The target is competence protein ComFB from Bacillus subtilis: MLVNSKEIVMKELLDRYMDQLHMACTCQVCQNDVLALSLNKVSPSYVTDFKKIAYTKAELVDKQKNTAMLVILAESAAVVSESPSDLCQTKQEEAFIN

The starting binder is an antibody Fv: VH: QVQLVQSGAEVKKPGASVKVSCKASGYTFTGYYINWVRQAPRQGLEWMGMIDAGDGSTRYAQKFKDRVTMTRDTSTSTVYMELSSLRSEDTAVYYCARMTKIYPLFYFRYWGQGTLVTVSS VL: DIVMTQTPLSLSVTPGQPASISCRSSESLVDSDGFNFLYWYLHKPGQPPQLLIYLVSFRASGVPDRFSGSGSGTDFTLKISRVEAEDVGVYYCMQTFSYPYTFGGGTKVEIK

Computed backbone of the complex, before any changes:
């Protein structure tokens, strides 16, 4: 199988730092928008060895060398919070109430 | 097109107060902090404090704590900084600056144009 | 309060030559995740300060790549690889590691 390991690492960073990112909405649509913006700003890292993905994921999330990726993630969270997609579940719920 | 537009220059006498406004546009006002920074003639930059535009909470540098009050009006997206008991050493350009609440992005990217406050007798 | 000490106080640089500015903090600026809360601003007369570098080494949008930052802990450096006329002004380091936020005393850069 072919996997971009940056997707796995970025998702782990999002999950770990969710509370500190102060996202206006944390619905799955908003999370996916943050991940997409972030992943489009990093170089991909494709792997075919599933065991390397599991080991790399655990090691990379805990390492200081992920600071650049966390900055990118935080900047993407700011963008999405200012302009959530029309598909955002909080935005959809507010439209029905109003 | 984030924009911070400050009120105009002021001339005050010692002992008076001044209230400088900072009107924000182009973003969700309540989602950010507004910081105030000043520069006296021939001196460096000095942080005075900040206000959370969302809940109105403040933090002041100890030097100004007894004389500064920061407020905001969410209906006009405007922050105010009031400095009382003015002295000649309070003559400076006063800037407002926006800061995100998002870890680790605690820096001042967007600034108002500055407001000159002159304190003279 | 964290004291930020900049050296030199001024630089006179031949156009096209490199410049280097030092900033030292009285306390470490690094947090548990490895971020150093250290920033560089350029202040030109008649304009508000302009963010150049955030978190030691990240260039703000629109800032030319001749500007670079480095350092960690208490020692930080801003480098301009080739100084141009538009780079004239006063450079300030700043920390947001702890309250109150503090600036360095500034380094004036001039073309000679």
């Amino acid at each position: 199988m072919l996997v971009n390991s940056k997707e796995i690492v970025m998702k782990e960073l999002l999950d770990r730092y969710m509370d500190q990112l102060h996202m206006a909405c944390t619905c799955q649509v908003c999370q996916n928008d943050v991940l997409a913006l972030s992943l489009n700003k990093v170089s991909p890292s494709y792997v075919t060895d599933f065991k390397k993905i599991a080991y790399t994921k655990a090691e990379l999330v805990d390492k200081q060398k992920n600071t650049a990726m966390l900055v990118i993630l935080a900047e993407s969270a700011a963008v999405v919070s200012e302009s959530p997609s029309d598909l955002c579940q909080t935005k959809q719920e507010e439209a029905f109430i109003n | 097109q984030v924009q911070l537009v400050q009120s105009g220059a002021e001339v005050k006498k010692p002992g008076a107060s001044v209230k400088v406004s900072c009107k924000a546009s182009g973003y969700t006002f309540t989602g950010y902090y507004i910081n105030w920074v000043r520069q006296a003639p021939r001196q460096g930059l000095e942080w005075m404090g900040m206000i959370d535009a969302g809940d109105g909470s403040t933090r002041y540098a100890q030097k100004f704590k007894d004389r500064v009050t920061m407020t905001r009006d969410t209906s006009t997206s405007t922050v105010y900084m009031e400095l009382s008991s003015l002295r000649s050493e309070d003559t400076a350009v006063y800037y407002c600056a926006r800061m995100t609440k998002i870890y680790p992005l605690f820096y001042f990217r967007y600034w108002g144009q500055g407001t000159l406050v002159t304190v003279s007798s | 309060d964290i004291v930020m000490t900049q050296t030199p106080l001024s630089l006179s640089v031949t156009p096209g030559q490199p410049a280097s500015i030092s900033c030292r903090s009285s306390e470490s600026l690094v947090d548990s995740d490895g971020f150093n809360f250290l920033y560089w601003y350029l202040h030109k007369p008649g304009q508000p300060p302009q963010l150049l570098i955030y978190l030691v080494s990240f260039r703000a949008s629109g800032v030319p790549d001749r500007f670079s930052g480095s350092g960690s802990g208490t020692d930080f450096t801003l480098k301009i690889s080739r100084v141009e006329a538009e780079d004239v002004g006063v450079y300030y380091c700043m920390q947001t590691f702890s309250y109150p936020y503090t600036f360095g005393g500034g380094t004036k850069v001039e073309i000679k």

The site is mostly helical. Target Tyr17, Leu21, Leu70, Val71 and Ala74 offer a largely nonpolar surface, accompanied by polar Gln20, His22 and Thr67 and charged Lys63, Glu75 and Glu82. Residues are numbered sequentially along each chain, not by an antibody scheme.

Each design makes one or more swaps in the best binder so far, called the template. Every structure and verdict here reflects a model's prediction of the interface, not a laboratory measurement.

At the start, heavy-chain Tyr32 rests against target Glu82 and hydrogen-bonds to it, while heavy-chain Leu105 lies on target Ala74 and Glu75. Would you expect heavy-chain Y32N + L105R to help the binder engage?

Result: No, it should hinder engagement greatly. The model cannot place the binder with confidence. Forcing a charge onto target Ala74 may be costly, but so may shortening the tyrosine.

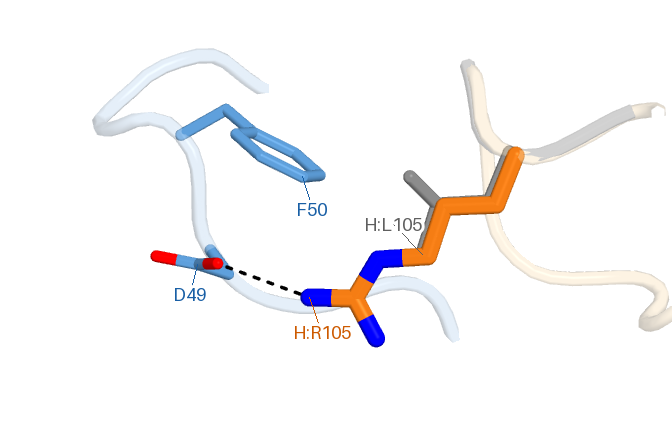
Heavy-chain L105R with target Asp49 and Phe50 in blue, the old side chain in gray and the new in orange, with the old binder laid onto the new pose. Only one of the repeated predictions is pictured each time, with dashes for its possible hydrogen bonds; the text goes by what most predictions agree on, which may be fewer bonds.

Light-chain Asp33, in CDR-L1, touches target Tyr17 and forms a hydrogen bond with it. Is the light-chain D33W version a better binder than the template?

Result: Yes, it is predicted to be better, and it becomes the template. Tryptophan lies against target Tyr17 without the hydrogen bond, and heavy-chain Tyr103 loses its backbone bond to target Gln20. The broad ring plausibly buries enough surface to compensate.

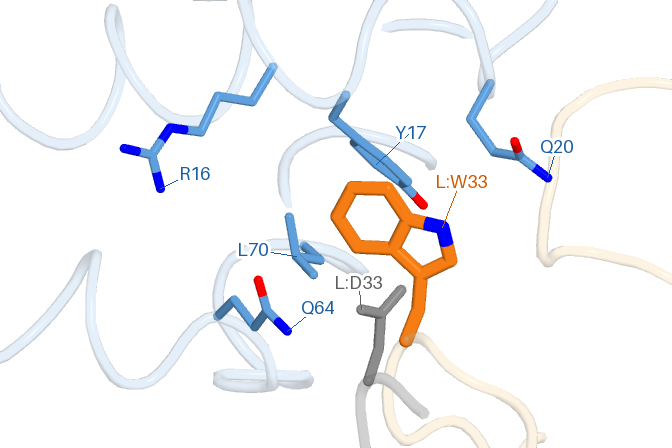
Light-chain D33W with target Tyr17, Gln20 and Leu70.

Light-chain Phe58, in CDR-L2, covers target Ala68 and Val71. Does light-chain F58Y leave binding better or worse?

Result: Neither; predicted binding is about equal, so the template stays. Tyrosine keeps only the Val71 contact, suggesting that Ala68 contributes little here.

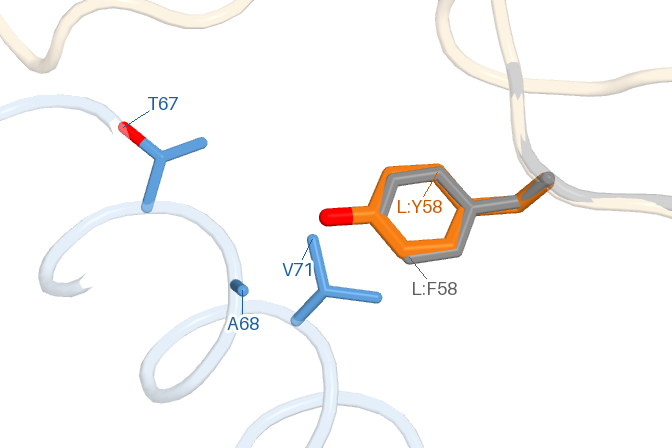
Light-chain F58Y with target Thr67, Ala68 and Val71.

In heavy-chain CDR-H3, Lys101 grazes target Leu21 and His22, Pro104 grazes target Tyr17 and Ala74, and Leu105 sits on target Ala74 and Glu75. Is the heavy-chain K101Q + P104W + L105M variant tighter or looser than the template?

Result: Far looser in the prediction, with no dependable binding geometry. Exchanging a rigid proline for bulky tryptophan could distort the loop, though no single swap can be blamed.

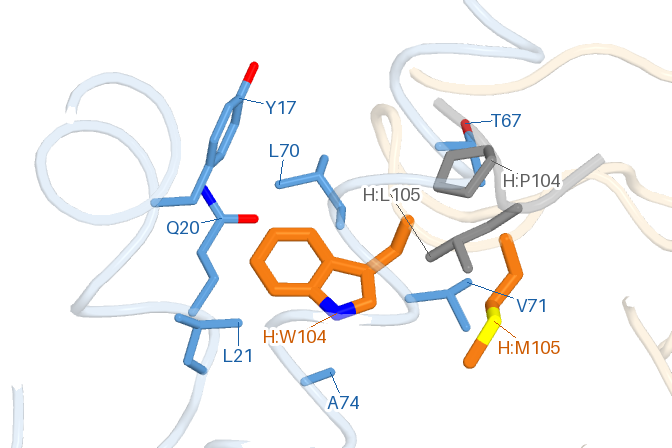
Heavy-chain P104W + L105M with target Tyr17, Leu70 and Ala74, the old binder overlaid on the new pose.

Heavy-chain Lys101 only brushes target Leu21 and His22, as light-chain Gly34 does target Lys65 and Thr67. Would you expect heavy-chain K101Y + light-chain G34Y to help?

Result: No, modelled engagement seems unaffected. Heavy-chain Tyr101 makes a backbone hydrogen bond to target His22, and light-chain Tyr34 meets target Lys63 and Gln64. Target Glu82 gains a salt bridge with heavy-chain Arg98 but loses a backbone bond from heavy-chain Thr28. Added contacts need not bring a net gain.

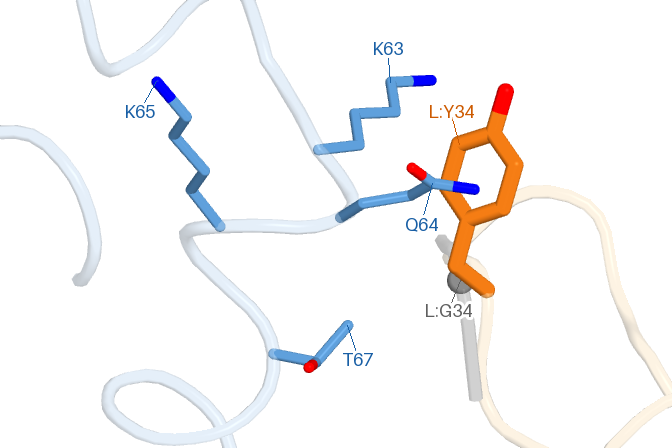
Light-chain G34Y with target Lys63, Gln64, Lys65 and Thr67.

Heavy-chain Ile102 rests on target Ala74 and Ala78, light-chain Phe35 spans target Thr67, Leu70 and Val71, and light-chain Pro100 makes no lasting contact. Is the heavy-chain I102V + light-chain F35V + light-chain P100A version a better binder?

Result: No, it is predicted to be poorer. Heavy-chain Val102 contacts target Leu21 and Ala74, but light-chain Val35 scarcely reaches the target. Lost aromatic packing may contribute, even though heavy-chain Tyr103 and Pro104 now meet target Leu70.

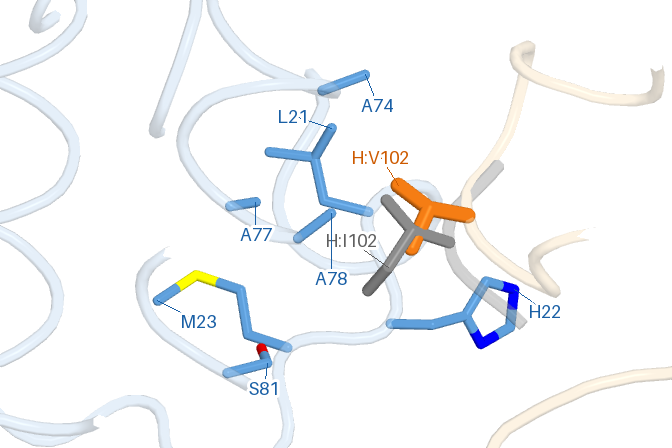
Heavy-chain I102V with target Leu21, Ala74 and Ala78.

Light-chain Trp33 leans on target Tyr17, and light-chain Phe58 on target Ala68 and Val71. Does light-chain W33S + F58I leave binding better or worse?

Result: Worse, as computed. Isoleucine holds on to target Val71, while serine only skims Tyr17. New backbone hydrogen bonds to target Gln20 and Lys63 apparently fail to make up for the missing rings.

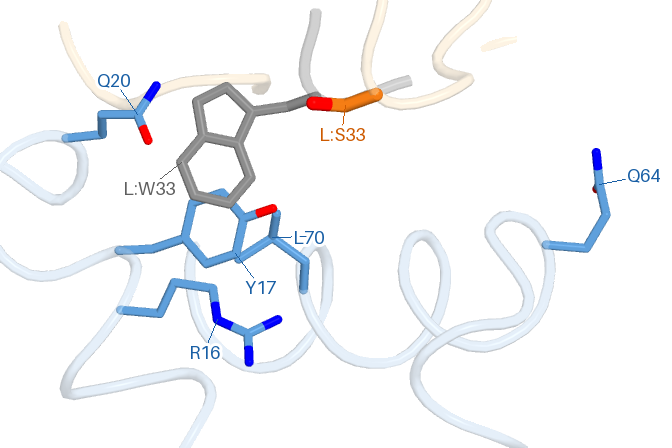
Light-chain W33S with target Tyr17, Gln20 and Leu70.

Heavy-chain Ile102 fits against target Ala74 and Ala78, and light-chain Phe35 against target Thr67, Leu70 and Val71. Is the heavy-chain I102L + light-chain F35H variant tighter or looser?

Result: Much looser by prediction, and its placement is uncertain. Leucine branches differently from isoleucine, and histidine is more polar than phenylalanine; either could upset the fit on this nonpolar surface.

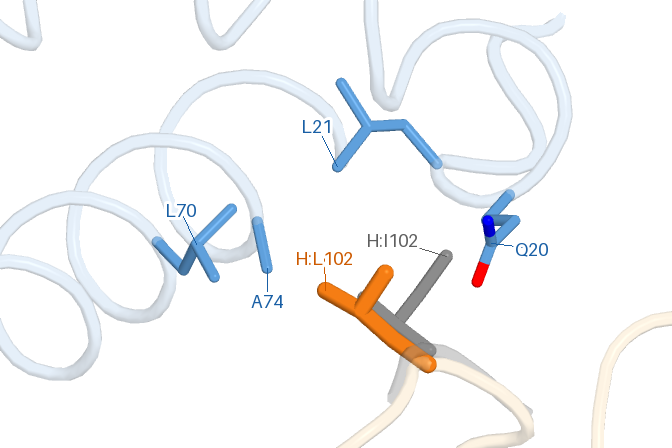
Heavy-chain I102L with target Leu21, Leu70 and Ala74, the old binder overlaid on the new pose.

Heavy-chain Tyr103 lies along target Tyr17 and Gln20, with a backbone hydrogen bond to Tyr17. Light-chain Phe58 covers target Ala68 and Val71. Would you expect heavy-chain Y103F + light-chain F58R to help?

Result: No, predicted engagement is about the same. Heavy-chain Phe103 makes only glancing contacts, and light-chain Arg58 still reaches target Val71, perhaps through its nonpolar stem. The contacts do not explain why the losses cost so little.

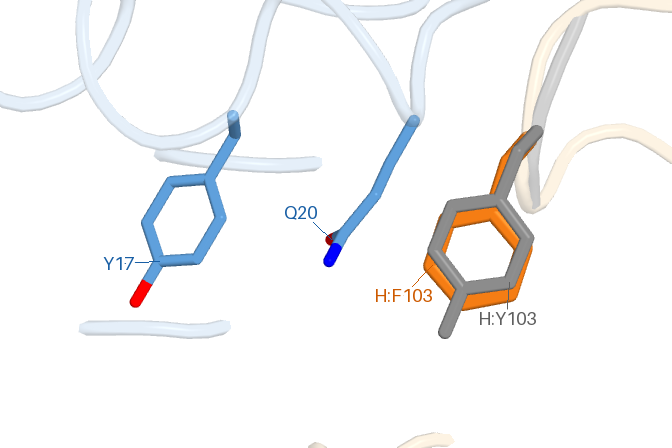
Heavy-chain Y103F with target Tyr17 and Gln20.

Heavy-chain Tyr32 hydrogen-bonds to target Glu82, while heavy-chain Pro104 lightly touches target Tyr17 and Ala74. Is the heavy-chain Y32H + P104I version a better binder?

Result: No, it is predicted to be far poorer, with no reliable docking arrangement. The cause could be a lost bond to Glu82, a loop no longer braced by proline, or both.

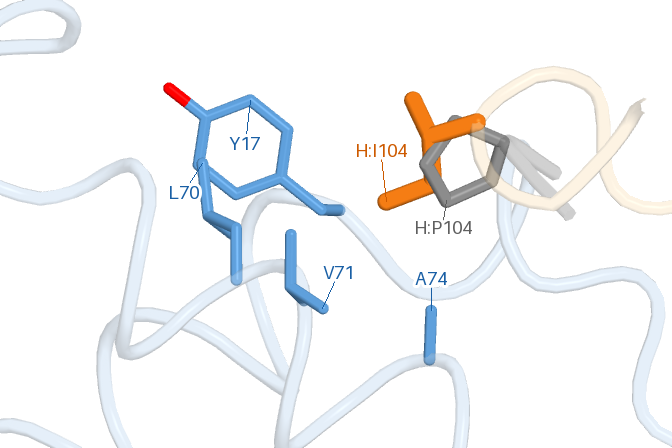
Heavy-chain P104I with target Tyr17, Leu70, Val71 and Ala74.

Light-chain Asp31 has no consistent target contact, whereas light-chain Phe58 meets target Ala68 and Val71. Does light-chain D31N + F58Y leave binding better or worse?

Result: Slightly better in the model, and both swaps enter the template. Tyrosine contacts target Val71, and asparagine stays out of steady contact. Since F58Y alone is neutral, removing the aspartate's charge may help indirectly, though the contacts do not show how.

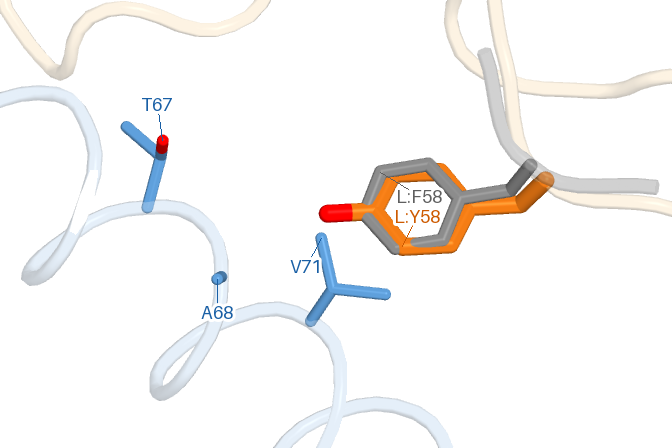
Light-chain F58Y with target Thr67, Ala68 and Val71.

In this template, heavy-chain Ile102 touches target Ala74, Ala77 and Ala78, and light-chain Trp33 touches target Gln20 and Leu70. Is the heavy-chain I102L + light-chain W33F variant tighter or looser?

Result: Far looser, according to a prediction that finds no trustworthy pose. Both designs containing I102L fare badly, hinting that leucine's shape fits poorly, but neither tests it alone.

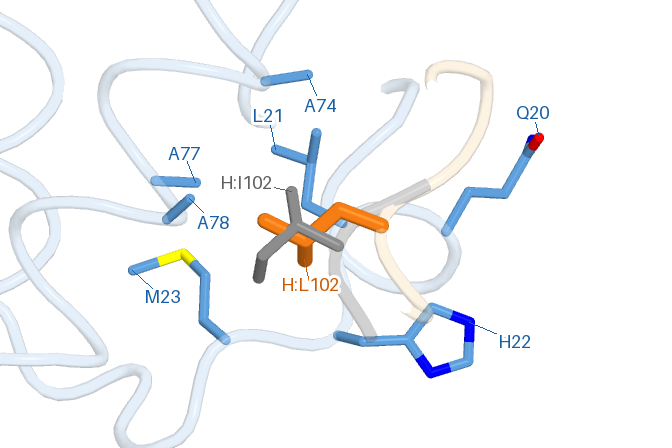
Heavy-chain I102L with target Leu21, Ala74, Ala77 and Ala78.

Light-chain Ser32 just reaches target Lys63. Would you expect light-chain S32Q to help?

Result: No, computed engagement seems unchanged. Glutamine makes a backbone hydrogen bond to target Lys63, and light-chain Trp33 gains bonds to target Tyr17 and Thr67. However, that tryptophan leaves target Leu70, and heavy-chain Tyr103 lets go of target Tyr17, so gains and losses may cancel.

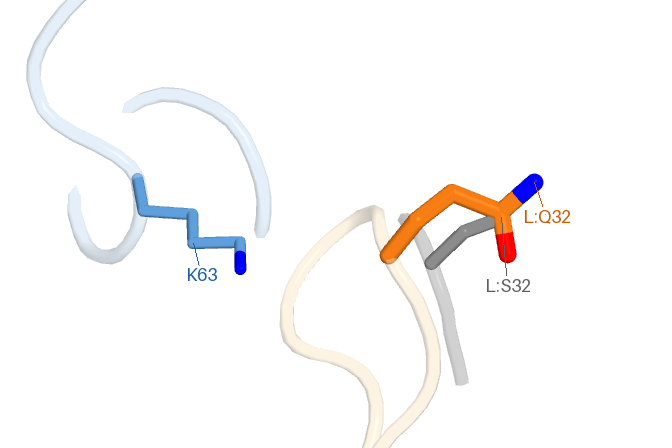
Light-chain S32Q with target Lys63.

Heavy-chain Pro104 skims target Tyr17 and Ala74, and light-chain Tyr58 rests on target Val71. Is the heavy-chain P104W + light-chain Y58F version a better binder?

Result: No, it is expected to be far poorer, and the model cannot settle on a placement. Phenylalanine serves well at light-chain position 58 in earlier templates, so suspicion falls on replacing the proline, which may shape CDR-H3.

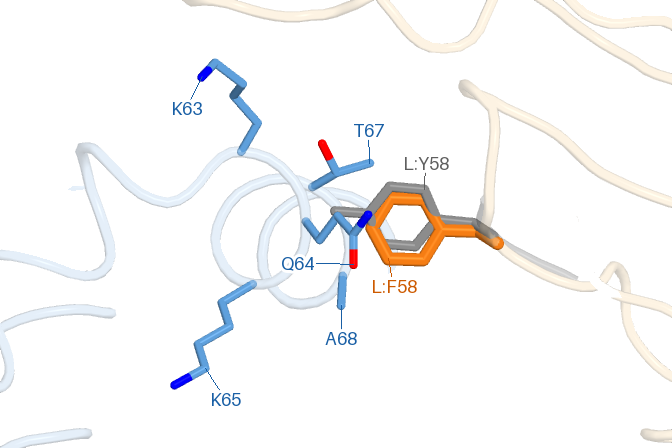
Light-chain Y58F with target Lys63, Thr67 and Ala68, the old binder overlaid on the new pose.

Light-chain Phe35 now contacts target Tyr17, Thr67, Leu70 and Val71. Relative to the template, is the light-chain F35V variant tighter or looser?

Result: Far looser as modelled, without a convincing bound arrangement. This swap stands alone, so the loss is its own. In this template, valine is probably too short to cover the patch under the ring.

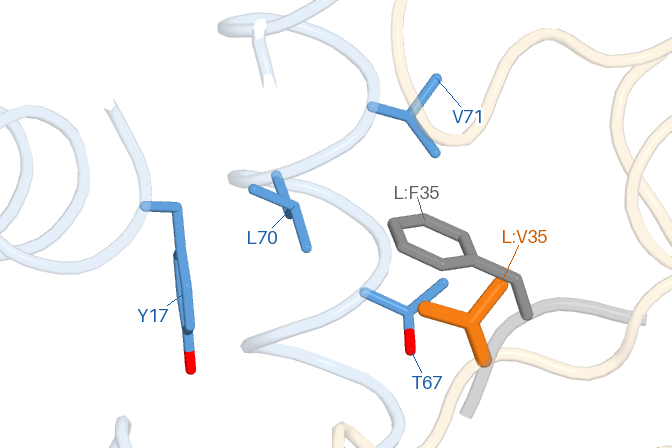
Light-chain F35V with target Tyr17, Thr67, Leu70 and Val71.

Heavy-chain Ile102 sits against target Ala74, Ala77 and Ala78, and light-chain Trp33 against target Gln20 and Leu70. Does heavy-chain I102T + light-chain W33D leave binding better or worse?

Result: Better by prediction, and both swaps are kept. Threonine touches target Leu21 and Ala74 and hydrogen-bonds to the Leu21 backbone, while aspartate recovers its bond to target Tyr17. Heavy-chain Lys101 settles on target His22, and heavy-chain Tyr103 trades backbone bonds with target Tyr17 and Leu21 for one with Gln20. Threonine branches like isoleucine but adds a hydroxyl, which may suit this spot, although the two swaps cannot be separated.

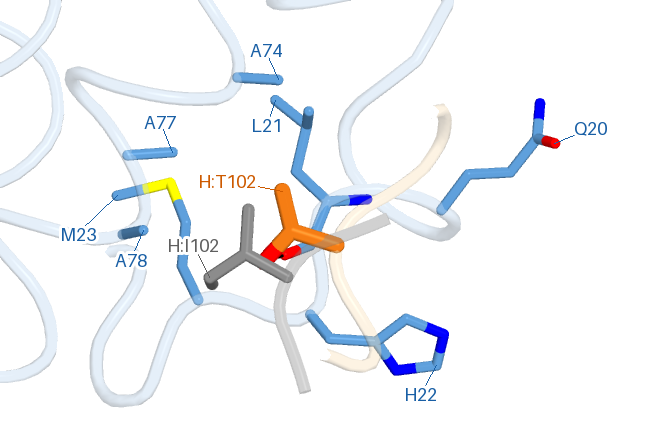
Heavy-chain I102T with target Leu21, His22 and Ala74.

Light-chain Phe35 covers target Thr67, Leu70 and Val71, while neither heavy-chain Phe106 nor light-chain Tyr99 touches the target steadily. Would you expect heavy-chain F106G + light-chain F35V + light-chain Y99S to help?

Result: Yes, it is predicted to help, and all three join the template. Valine hardly reaches target Thr67 and Leu70, and the glycine and serine make no lasting contact. Light-chain Leu55 now meets target Val71, and light-chain Asp33 adds a backbone bond to target Thr67, though heavy-chain Tyr103 leaves target Leu70. Removing these rings together may let the loops reseat, which could explain why valine is tolerated here but not earlier.

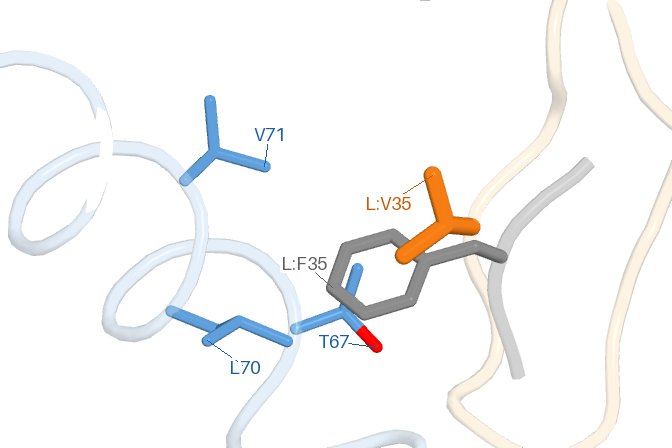
Light-chain F35V with target Thr67, Leu70 and Val71.

Light-chain Asp33 hydrogen-bonds to target Tyr17 and Thr67, and light-chain Leu55 lies on target Val71. Is the light-chain D33V + L55M version a better binder?

Result: No, it is predicted to be poorer. Methionine preserves the Val71 contact, but valine loses both hydrogen bonds and merely grazes Tyr17, making D33V the likelier cause.

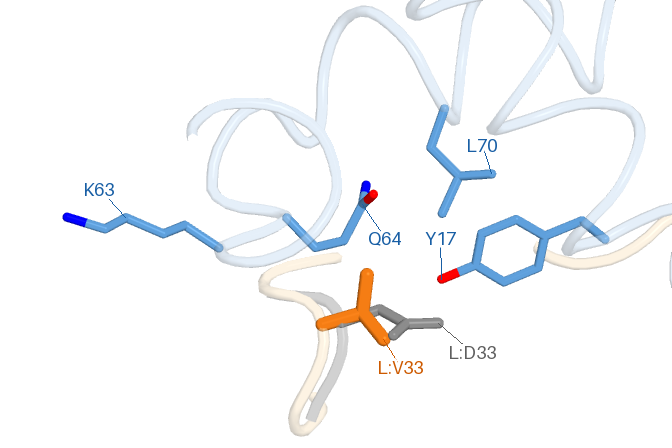
Light-chain D33V with target Tyr17, Lys63, Gln64 and Leu70.

The best design overall carries heavy-chain I102T + F106G and light-chain D31N + F35V + F58Y + Y99S, with light-chain position 33 back at aspartate. It is predicted to bind far better than the start, with a confidently modelled interface.

Its sequence is: VH: QVQLVQSGAEVKKPGASVKVSCKASGYTFTGYYINWVRQAPRQGLEWMGMIDAGDGSTRYAQKFKDRVTMTRDTSTSTVYMELSSLRSEDTAVYYCARMTKTYPLGYFRYWGQGTLVTVSS VL: DIVMTQTPLSLSVTPGQPASISCRSSESLVNSDGVNFLYWYLHKPGQPPQLLIYLVSYRASGVPDRFSGSGSGTDFTLKISRVEAEDVGVYYCMQTFSSPYTFGGGTKVEIK

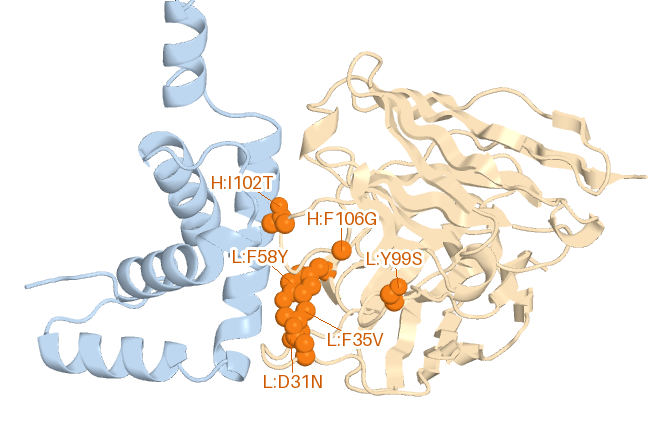
The whole final complex, with the target pale blue, the binder pale orange and side chains that differ from the start as orange spheres.

Against ComFB, the predictions favor an interface built around heavy-chain CDR-H3. Its Thr102 supplies a compact, branched side chain and a bond to the target Leu21 backbone, its Tyr103 lies along target Tyr17 and Gln20, and its Pro104 and Leu105 provide nonpolar cover for target Leu70 and Ala74. The target's acids pair with donors and positive charges: Glu75 with heavy-chain Tyr107 and Arg109, and Glu82 with heavy-chain Tyr32 and Arg98.

On the light chain, the predictions favor a residue at position 33 that engages the area around target Tyr17, either a hydrogen-bonding aspartate or a broad tryptophan. Positions 55 and 58 should offer nonpolar surface to target Val71, with some freedom at 58.

The modelled outcomes argue against replacing heavy-chain Pro104, Tyr32 or Leu105, against leucine at heavy-chain position 102, and against serine, valine or phenylalanine at light-chain position 33, although all these warnings come from combined swaps. They also argue against shrinking light-chain Phe35 by itself: valine there is favored only in the design that also has smaller residues at heavy-chain position 106 and light-chain position 99.